An arginine on a loop of the target, an N-acetyltransferase domain-containing protein from Pseudomonadota, marked one edge of the binding site, beside a helical surface rich in leucine, isoleucine and valine. The minibinder set against it had 86 residues. Every structure described here was modelled, and every gain, loss or lack of effect was estimated by computation rather than measured.

The target sequence was: MTLAGAFAQAVPRAGERVRFRSADAGDAAACAPLVFASGVAEFGFFLGESDARCIAFLQQAFRSRHGRFSWRRHRVAVADDGAVLAVMAIHDGQQTMFDDVHVVWALARCFGVRRTIGQLLRGLILETEIPAPKRSQILVAHCATDERQRGTGIFSALFRDALDTGALPGDGSRDVVLDVLTRNVRARVLYERLGFTALPRPRARSRRLPAELDSIRMRLSRRV

The starting binder was: MSIRFLLILVAEYLKEAEEFLKKPPSKNSEKFTKKLEKFSKLLRIIAEILEEYLDYLEDSDNDNSDSQRRSISSVLRRIRSLLSKV

Backbone model:
Amino acid sequence: MTLAGAFAQAVPRAGERVRFRSADAGDAAACAPLVFASGVAEFGFFLGESDARCIAFLQQAFRSRHGRFSWRRHRVAVADDGAVLAVMAIHDGQQTMFDDVHVVWALARCFGVRRTIGQLLRGLILETEIPAPKRSQILVAHCATDERQRGTGIFSALFRDALDTGALPGDGSRDVVLDVLTRNVRARVLYERLGFTALPRPRARSRRLPAELDSIRMRLSRRV
Amino acid sequence: MSIRFLLILVAEYLKEAEEFLKKPPSKNSEKFTKKLEKFSKLLRIIAEILEEYLDYLEDSDNDNSDSQRRSISSVLRRIRSLLSKV
């Protein structure tokens, strides 16, 4: 994702205005493909299903009021006509304790119990590289921009709106973190420009994790 | 991730395997042997992943890791006990 020149251009094409808001359940069909696009390799590894089935699961889980994939965890950038232009999720380490039961039930309903066990095992493998947020952290995830809007600064505007409105803490009271694939240089450059710096990689990771999933956790620089 | 619900599902699978081993088998039954191999193979994979996750938890400064380590260790002991019988 190349956004180097787009930060000064938060306004999209002429005649379009971008609004920022919390997602709702009606956004599921628009957001599920974007959420999948934010982590194609990660979701493919975790779910072990076709792209279409991954998107179908994400759409179902997005409609739920509960769980890490719920609409309640997401913010969106929308055009005047209602099109979703970008999405991101916010996972508060203090408030995500019980989300996992709803994810397990969503997996089981969508794929059955046997596949859910395998998915949860691969989820543990993935967690050694992309850990859940600590209680001191807020994790930004599912960062995606509509393909036609990439390079326009829409995601940067969504992120800054979240800071400005208090959806993300901008005062340095909590660590704001995200994870990015090491191979995704363009996203890493974007996040550096937004004020993130890479944290040291953990010592241990699972030997079962494909190398393409190597990730770096980045932390937003504190402001006082 | 929901380690607790994974462990619940694994515990149910272990219960099924333990009940399978309690039945008096036809000696050298091919069906019995194949089913036993299937249980053993999957349980070894689960144990390996859970052991690796324990190592991750030791290096991690998570507030809940003691409870998780105890729960994982309990399930691992059951897996190892069952595997020692095969």

The binder's first helix lay against target residues Val101, Val104, Ile117, Leu120, Leu121 and Leu124. Its second helix also covered Leu121 and Leu124 and reached the loop, where Arg208, the arginine at the edge, adjoined Arg207. Each design was made from, and compared with, the best one so far, called the incumbent. Changed residues always belong to the binder, and the partners they touch to the target.

The first design combined Leu9→Ile/Ile49→Leu/Glu52→Ala. Leu9, in the first helix, had touched Ile117. In the second helix, Ile49 had rested on Leu121, Ile125 and Arg208, while Glu52 made a hydrogen bond to Ser206 and a salt bridge to Arg207. Predicted affinity fell. The binder shifted on the target, Leu49 now met Leu121 and Arg122, and Ala52 merely leaned on Arg208. The lost polar links may have mattered, but no change was isolated.

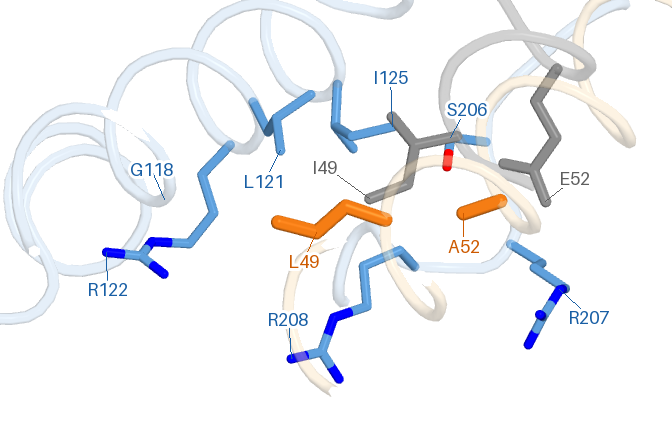
Ile49→Leu and Glu52→Ala near target Leu121, Ile125, Arg207 and Arg208, with old side chains gray, new ones orange and target residues blue. Dashes in these pictures mark polar contacts in a single prediction; the text counts only contacts that most of the models share.

Leu50→Ile altered a second-helix residue that only grazed Leu124. Predicted affinity was essentially unchanged, and the starting design remained the incumbent. Ile50 brushed Leu121 instead, which suggested a position too peripheral for this swap to matter.

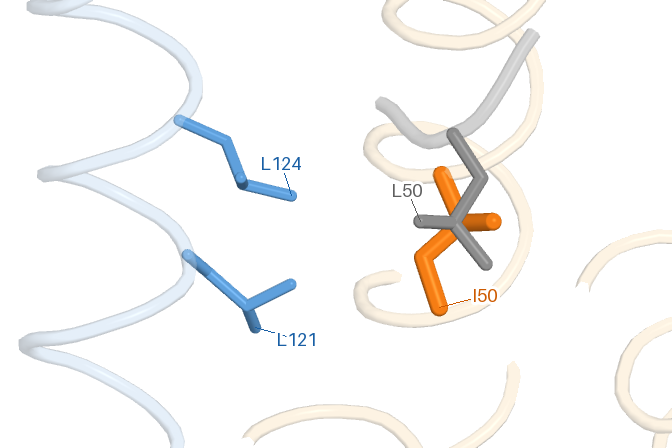
Leu50→Ile with target Leu121 and Leu124.

At the start of the first helix, Ser2→Phe replaced a small residue that touched Asp100 and made a backbone hydrogen bond to it. The result was a better predicted binder and became the incumbent. Phe2 gave up that bond but contacted the target's Phe46, Asp100, Val103, Leu120 and Gly123, taking over two partners from the binder's Met1. The ring probably covered a largely hydrophobic patch that serine was too small to reach.

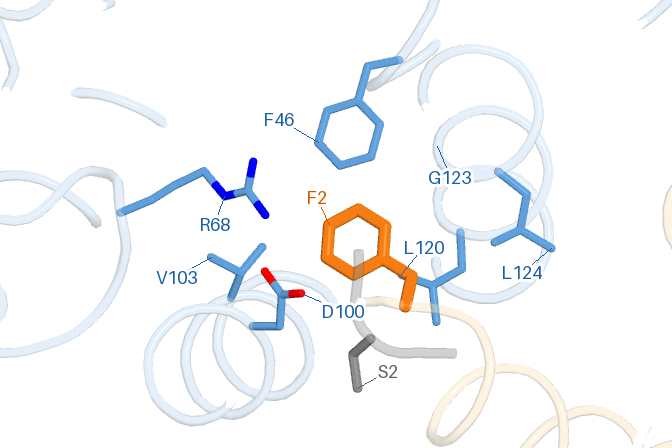
Ser2→Phe among target Phe46, Asp100, Val103, Leu120 and Gly123.

Ile46→Thr changed a residue of the binder's second helix that lay against Leu121. Predicted affinity rose sharply, and the change was kept. Thr46 still touched Leu121, while the binder's Tyr13 and Leu42 both gained contact with Ile117. The smaller side chain may have let the helices settle more closely onto the target, although the contacts only partly explained so large a gain.

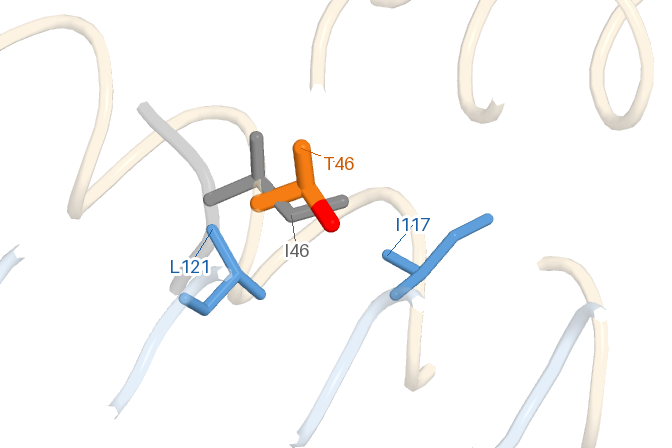
Ile46→Thr with target Ile117 and Leu121.

In Arg4→Pro/Leu9→Val/Glu48→Asp, the outgoing residues had touched Met97 (Arg4), touched Thr116 and Ile117 (Leu9), and formed a salt bridge with Arg208 (Glu48). Together the changes were expected to hurt. Pro4 had no consistent partner, Val9 retained only Ile117, and Asp48 scarcely reached Arg208. Each had lost contact, and proline, which lacks a backbone amide hydrogen, may also have disturbed the first helix.

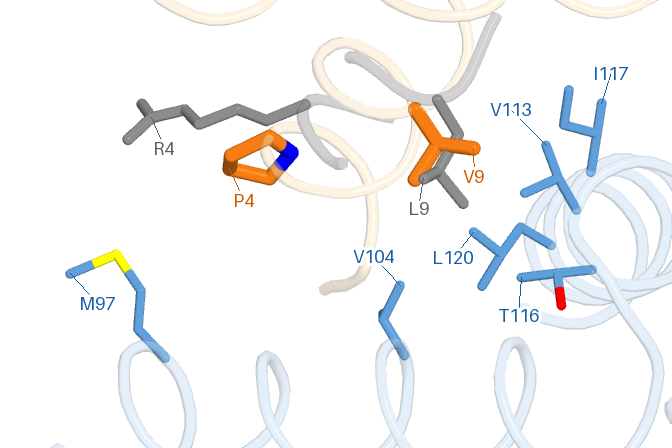
Leu9→Val and Arg4→Pro near target Met97, Thr116 and Ile117.

Glu52→Phe was applied to a residue that, in the incumbent, formed salt bridges with both Arg207 and Arg208. This design was a poorer predicted binder. The ring lay against Thr128, Ala204, Arg205 and Ser206, but the wider packing apparently did not repay the loss of a negative charge beside two arginines.

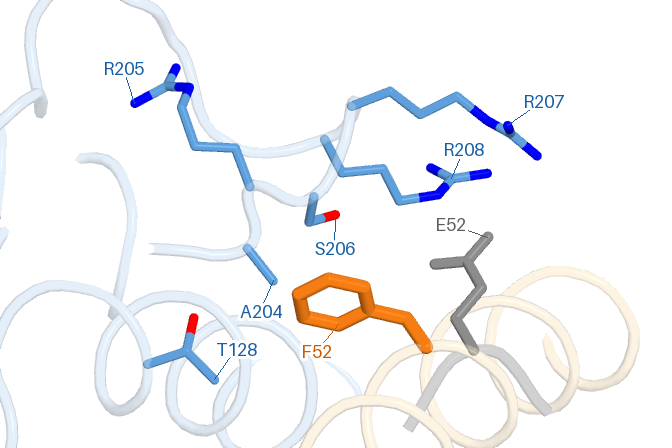
Glu52→Phe with target Thr128 and the loop from Ala204 to Arg208.

Glu52→Tyr exchanged the same doubly bridged glutamate for a ring bearing a hydroxyl group. Predicted affinity fell steeply. Tyr52 made a hydrogen bond to Thr128 and touched Ser206, leaving both salt bridges unreplaced. The missing charge was again the likely cause, though the contacts did not show why tyrosine fared worse than phenylalanine.

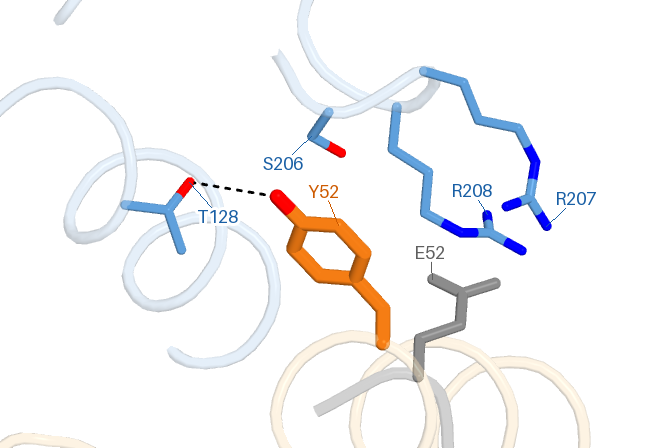
Glu52→Tyr with target Thr128, Ser206, Arg207 and Arg208.

Phe2→Glu/Glu52→Ala changed both the ring resting on the target's Phe46, Asp100, Val103 and Leu120 and the acid paired with the loop arginines. The pair was expected to hurt badly. Glu2 made a backbone hydrogen bond to Asp100 but brought its charge close to the like charges of Asp100 and Glu127, and Ala52 hardly met Arg208. Repulsion, lost packing and lost salt bridges could all have contributed.

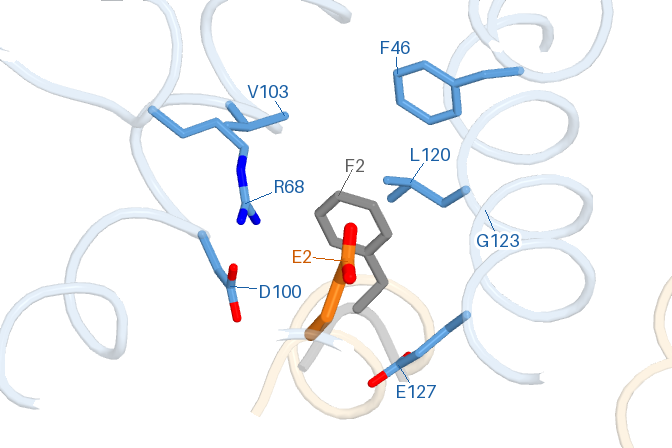
Phe2→Glu near target Phe46, Asp100, Val103, Leu120 and Glu127.

Thr46→Arg returned to the binder position facing Leu121, and gave a much poorer predicted binder. Arg46 still touched Leu121, but the binder's Leu42 lost Ile117 and its Leu9 lost Thr116. A long, charged side chain probably sat badly on this hydrophobic surface, consistent with the earlier advantage of threonine over the bulkier isoleucine.

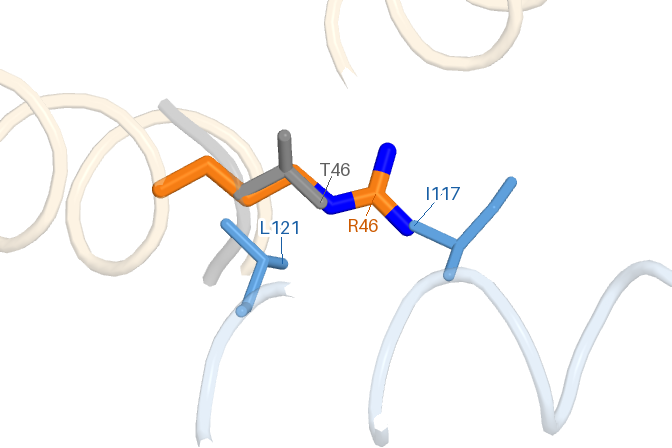
Thr46→Arg with target Ile117 and Leu121.

Phe2→Met/Ile3→Leu/Thr46→Ile altered the ring on the patch around Val103, its neighbour on Leu124, and the threonine on Leu121. Predicted affinity dropped. Met2 held only Val103, Leu3 kept Leu124, and Ile46 made slight contact with Leu121, while the binder's Leu42 again left Ile117. Giving up two previously favorable residues was the likeliest explanation, though their shares could not be separated.

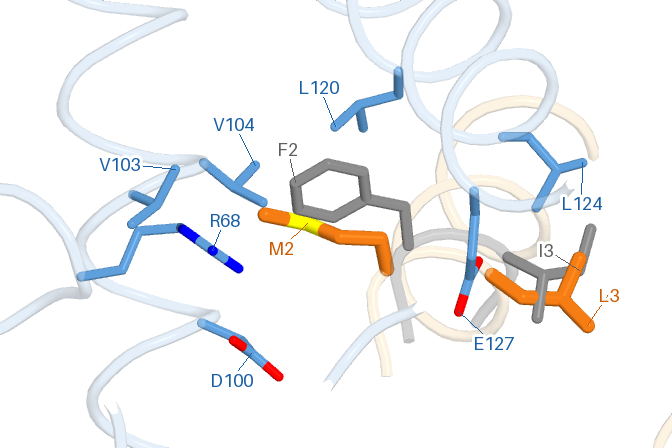
Phe2→Met and Ile3→Leu near target Asp100, Val103, Leu120 and Leu124.

Lys38→Ser/Tyr53→His involved two second-helix residues, of which Lys38 had only skimmed Arg114 and Tyr53 had rested on Leu124. The combination was expected to help and became the incumbent. Ser38 formed backbone and side-chain hydrogen bonds with Arg114, and His53 preserved the Leu124 contact. Replacing a positive charge near an arginine with a hydrogen-bond partner was a plausible benefit, but neither change was tested alone.

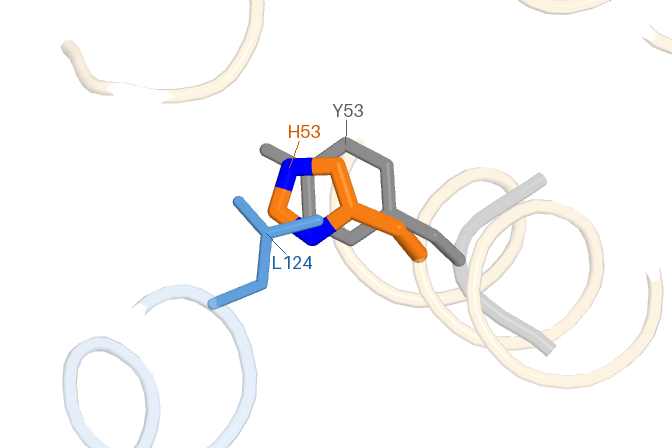
Tyr53→His with target Leu124.

Before Met1→Ile/Glu52→Asp/Tyr56→Glu, the terminal Met1 touched Thr96 and Ala132, Glu52 bridged Arg207 and Arg208, and Tyr56, further along the second helix, lay on Thr128 and Ala204. The design was a far poorer predicted binder. Ile1 moved onto Asp100, Asp52 bridged only Arg208, and Glu56 traded the ring's packing for a salt bridge with Arg203. That new pairing apparently could not offset the combined losses.

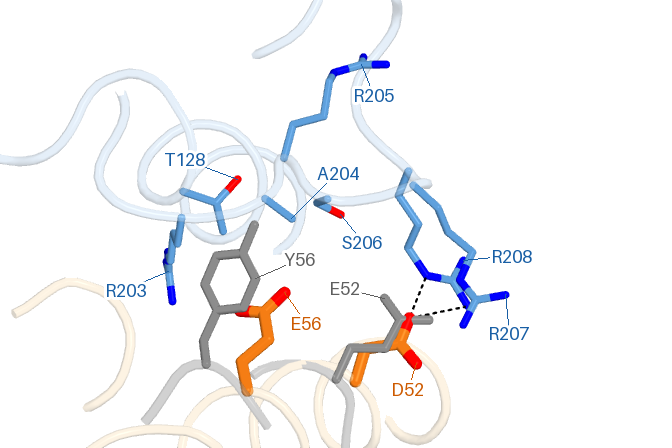
Tyr56→Glu and Glu52→Asp with target Thr128, Arg203, Ala204, Arg207 and Arg208.

Val10→Phe enlarged a first-helix residue in contact with Ile117. A large fall in predicted affinity followed. Phe10 still touched Ile117, but the binder's Leu9 no longer did, and its Ser38 lost its hydrogen bonds to Arg114. The ring seemed to crowd this part of the interface and displace its neighbours.

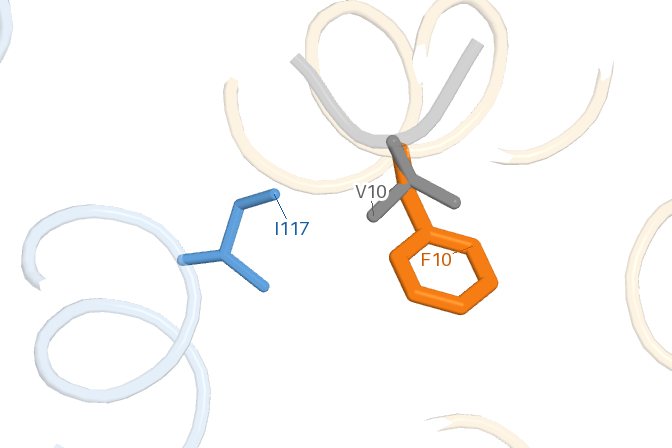
Val10→Phe with target Ile117.

Met1→Ser/Ile3→Leu/Glu52→Asp replaced the methionine on Thr96 and Ala132, the isoleucine on Leu124, and the glutamate between the loop arginines. Predicted affinity rose, and all three changes were carried forward. Ser1 made a backbone hydrogen bond to Asp100 and a hydrogen bond to Glu127, which also gained a backbone bond from the binder's Phe2. Leu3 stayed on Leu124, and Asp52 this time bridged both arginines. The new polar links at the amino terminus may have been responsible, but the other two changes, each previously part of a poorer design, could not be judged separately.

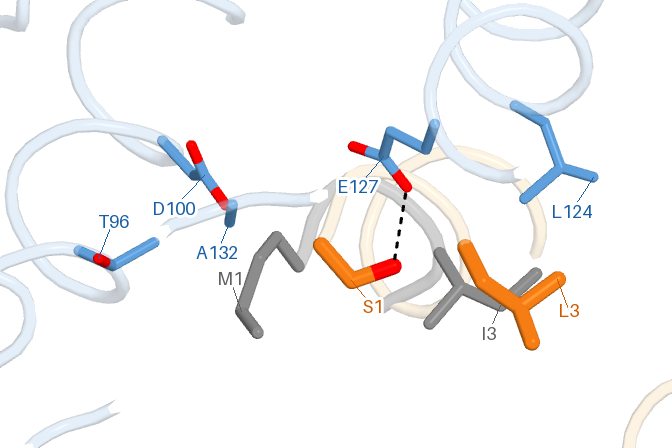
Met1→Ser and Ile3→Leu near target Thr96, Asp100, Leu124, Glu127 and Ala132.

Ile49→His put a polar ring in place of the residue spanning Leu121, Ile125 and Arg208. It made no appreciable difference to predicted affinity and was not adopted. His49 kept all three partners, so this position, between the hydrophobic surface and the charged loop, appeared to tolerate some polarity.

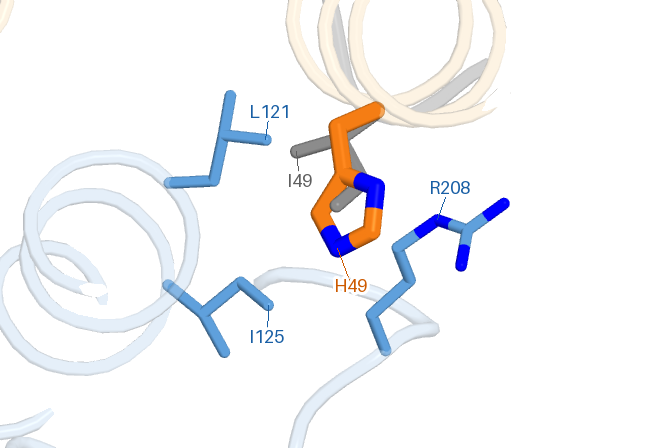
Ile49→His with target Leu121, Ile125 and Arg208.

Phe39→Ala/Leu42→His/Ile49→His added two second-helix changes to that same swap. Phe39 had no lasting target contact, whereas Leu42 lay against Arg114 and Ile117. The set was expected to hurt. His42 made a hydrogen bond to Arg114 but lost Ile117, His49 lost Ile125, and the binder's Tyr13 lost Ile117 and its hydrogen bond to Arg114. Since His49 alone had been neutral, suspicion fell on weaker packing at position 42, or on Ala39, which still touched no target residue but may have loosened the binder's own fold.

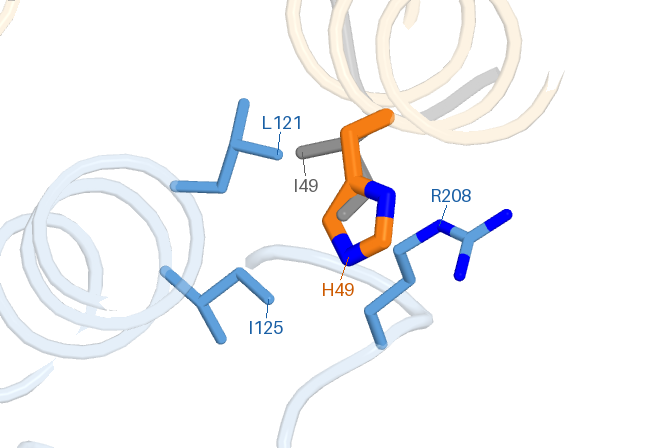
Ile49→His, one of this design's three changes, with target Leu121, Ile125 and Arg208.

Glu48→Asp shortened the binder's other acid paired with Arg208. Predicted affinity held about level, and the incumbent stood. Asp48 made only marginal contact with the arginine, so this salt bridge appeared dispensable, perhaps because the binder's Asp52 also engaged Arg208.

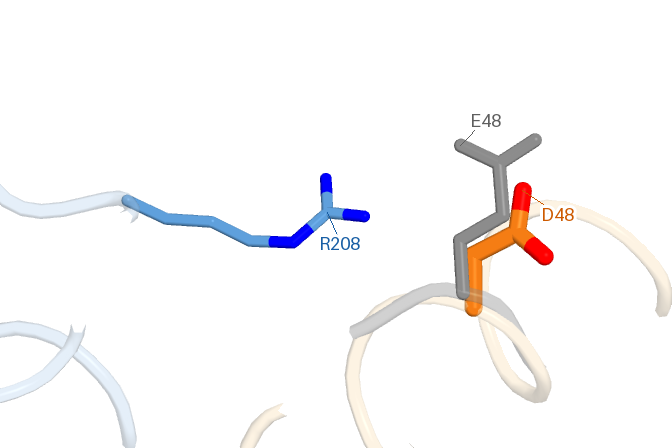
Glu48→Asp with target Arg208.

The best design overall therefore carried Met1→Ser/Ser2→Phe/Ile3→Leu/Lys38→Ser/Ile46→Thr/Glu52→Asp/Tyr53→His. It was a far better predicted binder than the start, and its interface was modelled with confidence.

Its sequence was: SFLRFLLILVAEYLKEAEEFLKKPPSKNSEKFTKKLESFSKLLRITAEILEDHLDYLEDSDNDNSDSQRRSISSVLRRIRSLLSKV

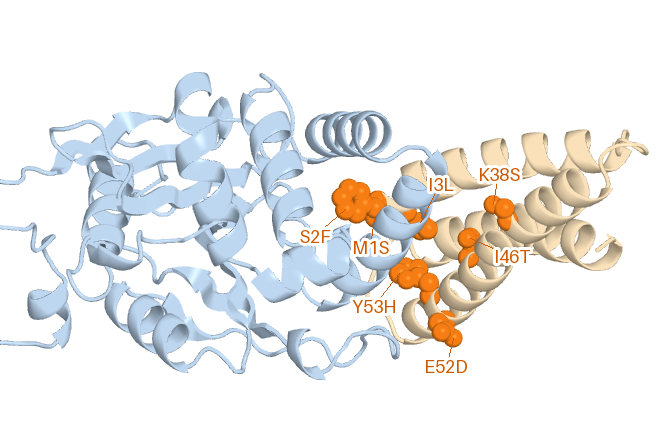
The final complex, with the target pale blue, the binder pale orange and the side chains that differ from the start shown as orange spheres.

Against this target, the predictions favored a hydrophobic centre bordered by well-matched polar groups. The clearest preferences were for phenylalanine at binder position 2, on the patch formed by the target's Phe46, Val103 and Leu120; a small threonine at binder position 46, against Leu121; and an acid at position 52, paired with Arg207 and Arg208. The binder's Leu3, Phe5, Leu6, Leu9, Tyr13 and Leu42 covered the target's helical surface, with Tyr56 packed on Thr128 and the loop. Serines at positions 1 and 38, favored only as parts of combinations, supplied hydrogen bonds to Asp100 and Glu127 and to Arg114, respectively. Positions 48, 49 and 50 tolerated the single changes tried. The predictions argued against aromatic rings at positions 10 and 52 and against isoleucine or arginine at position 46. Less certainly, since these came with other changes, they disfavored an acid at position 2 or 56, proline in the first helix, and histidine at position 42.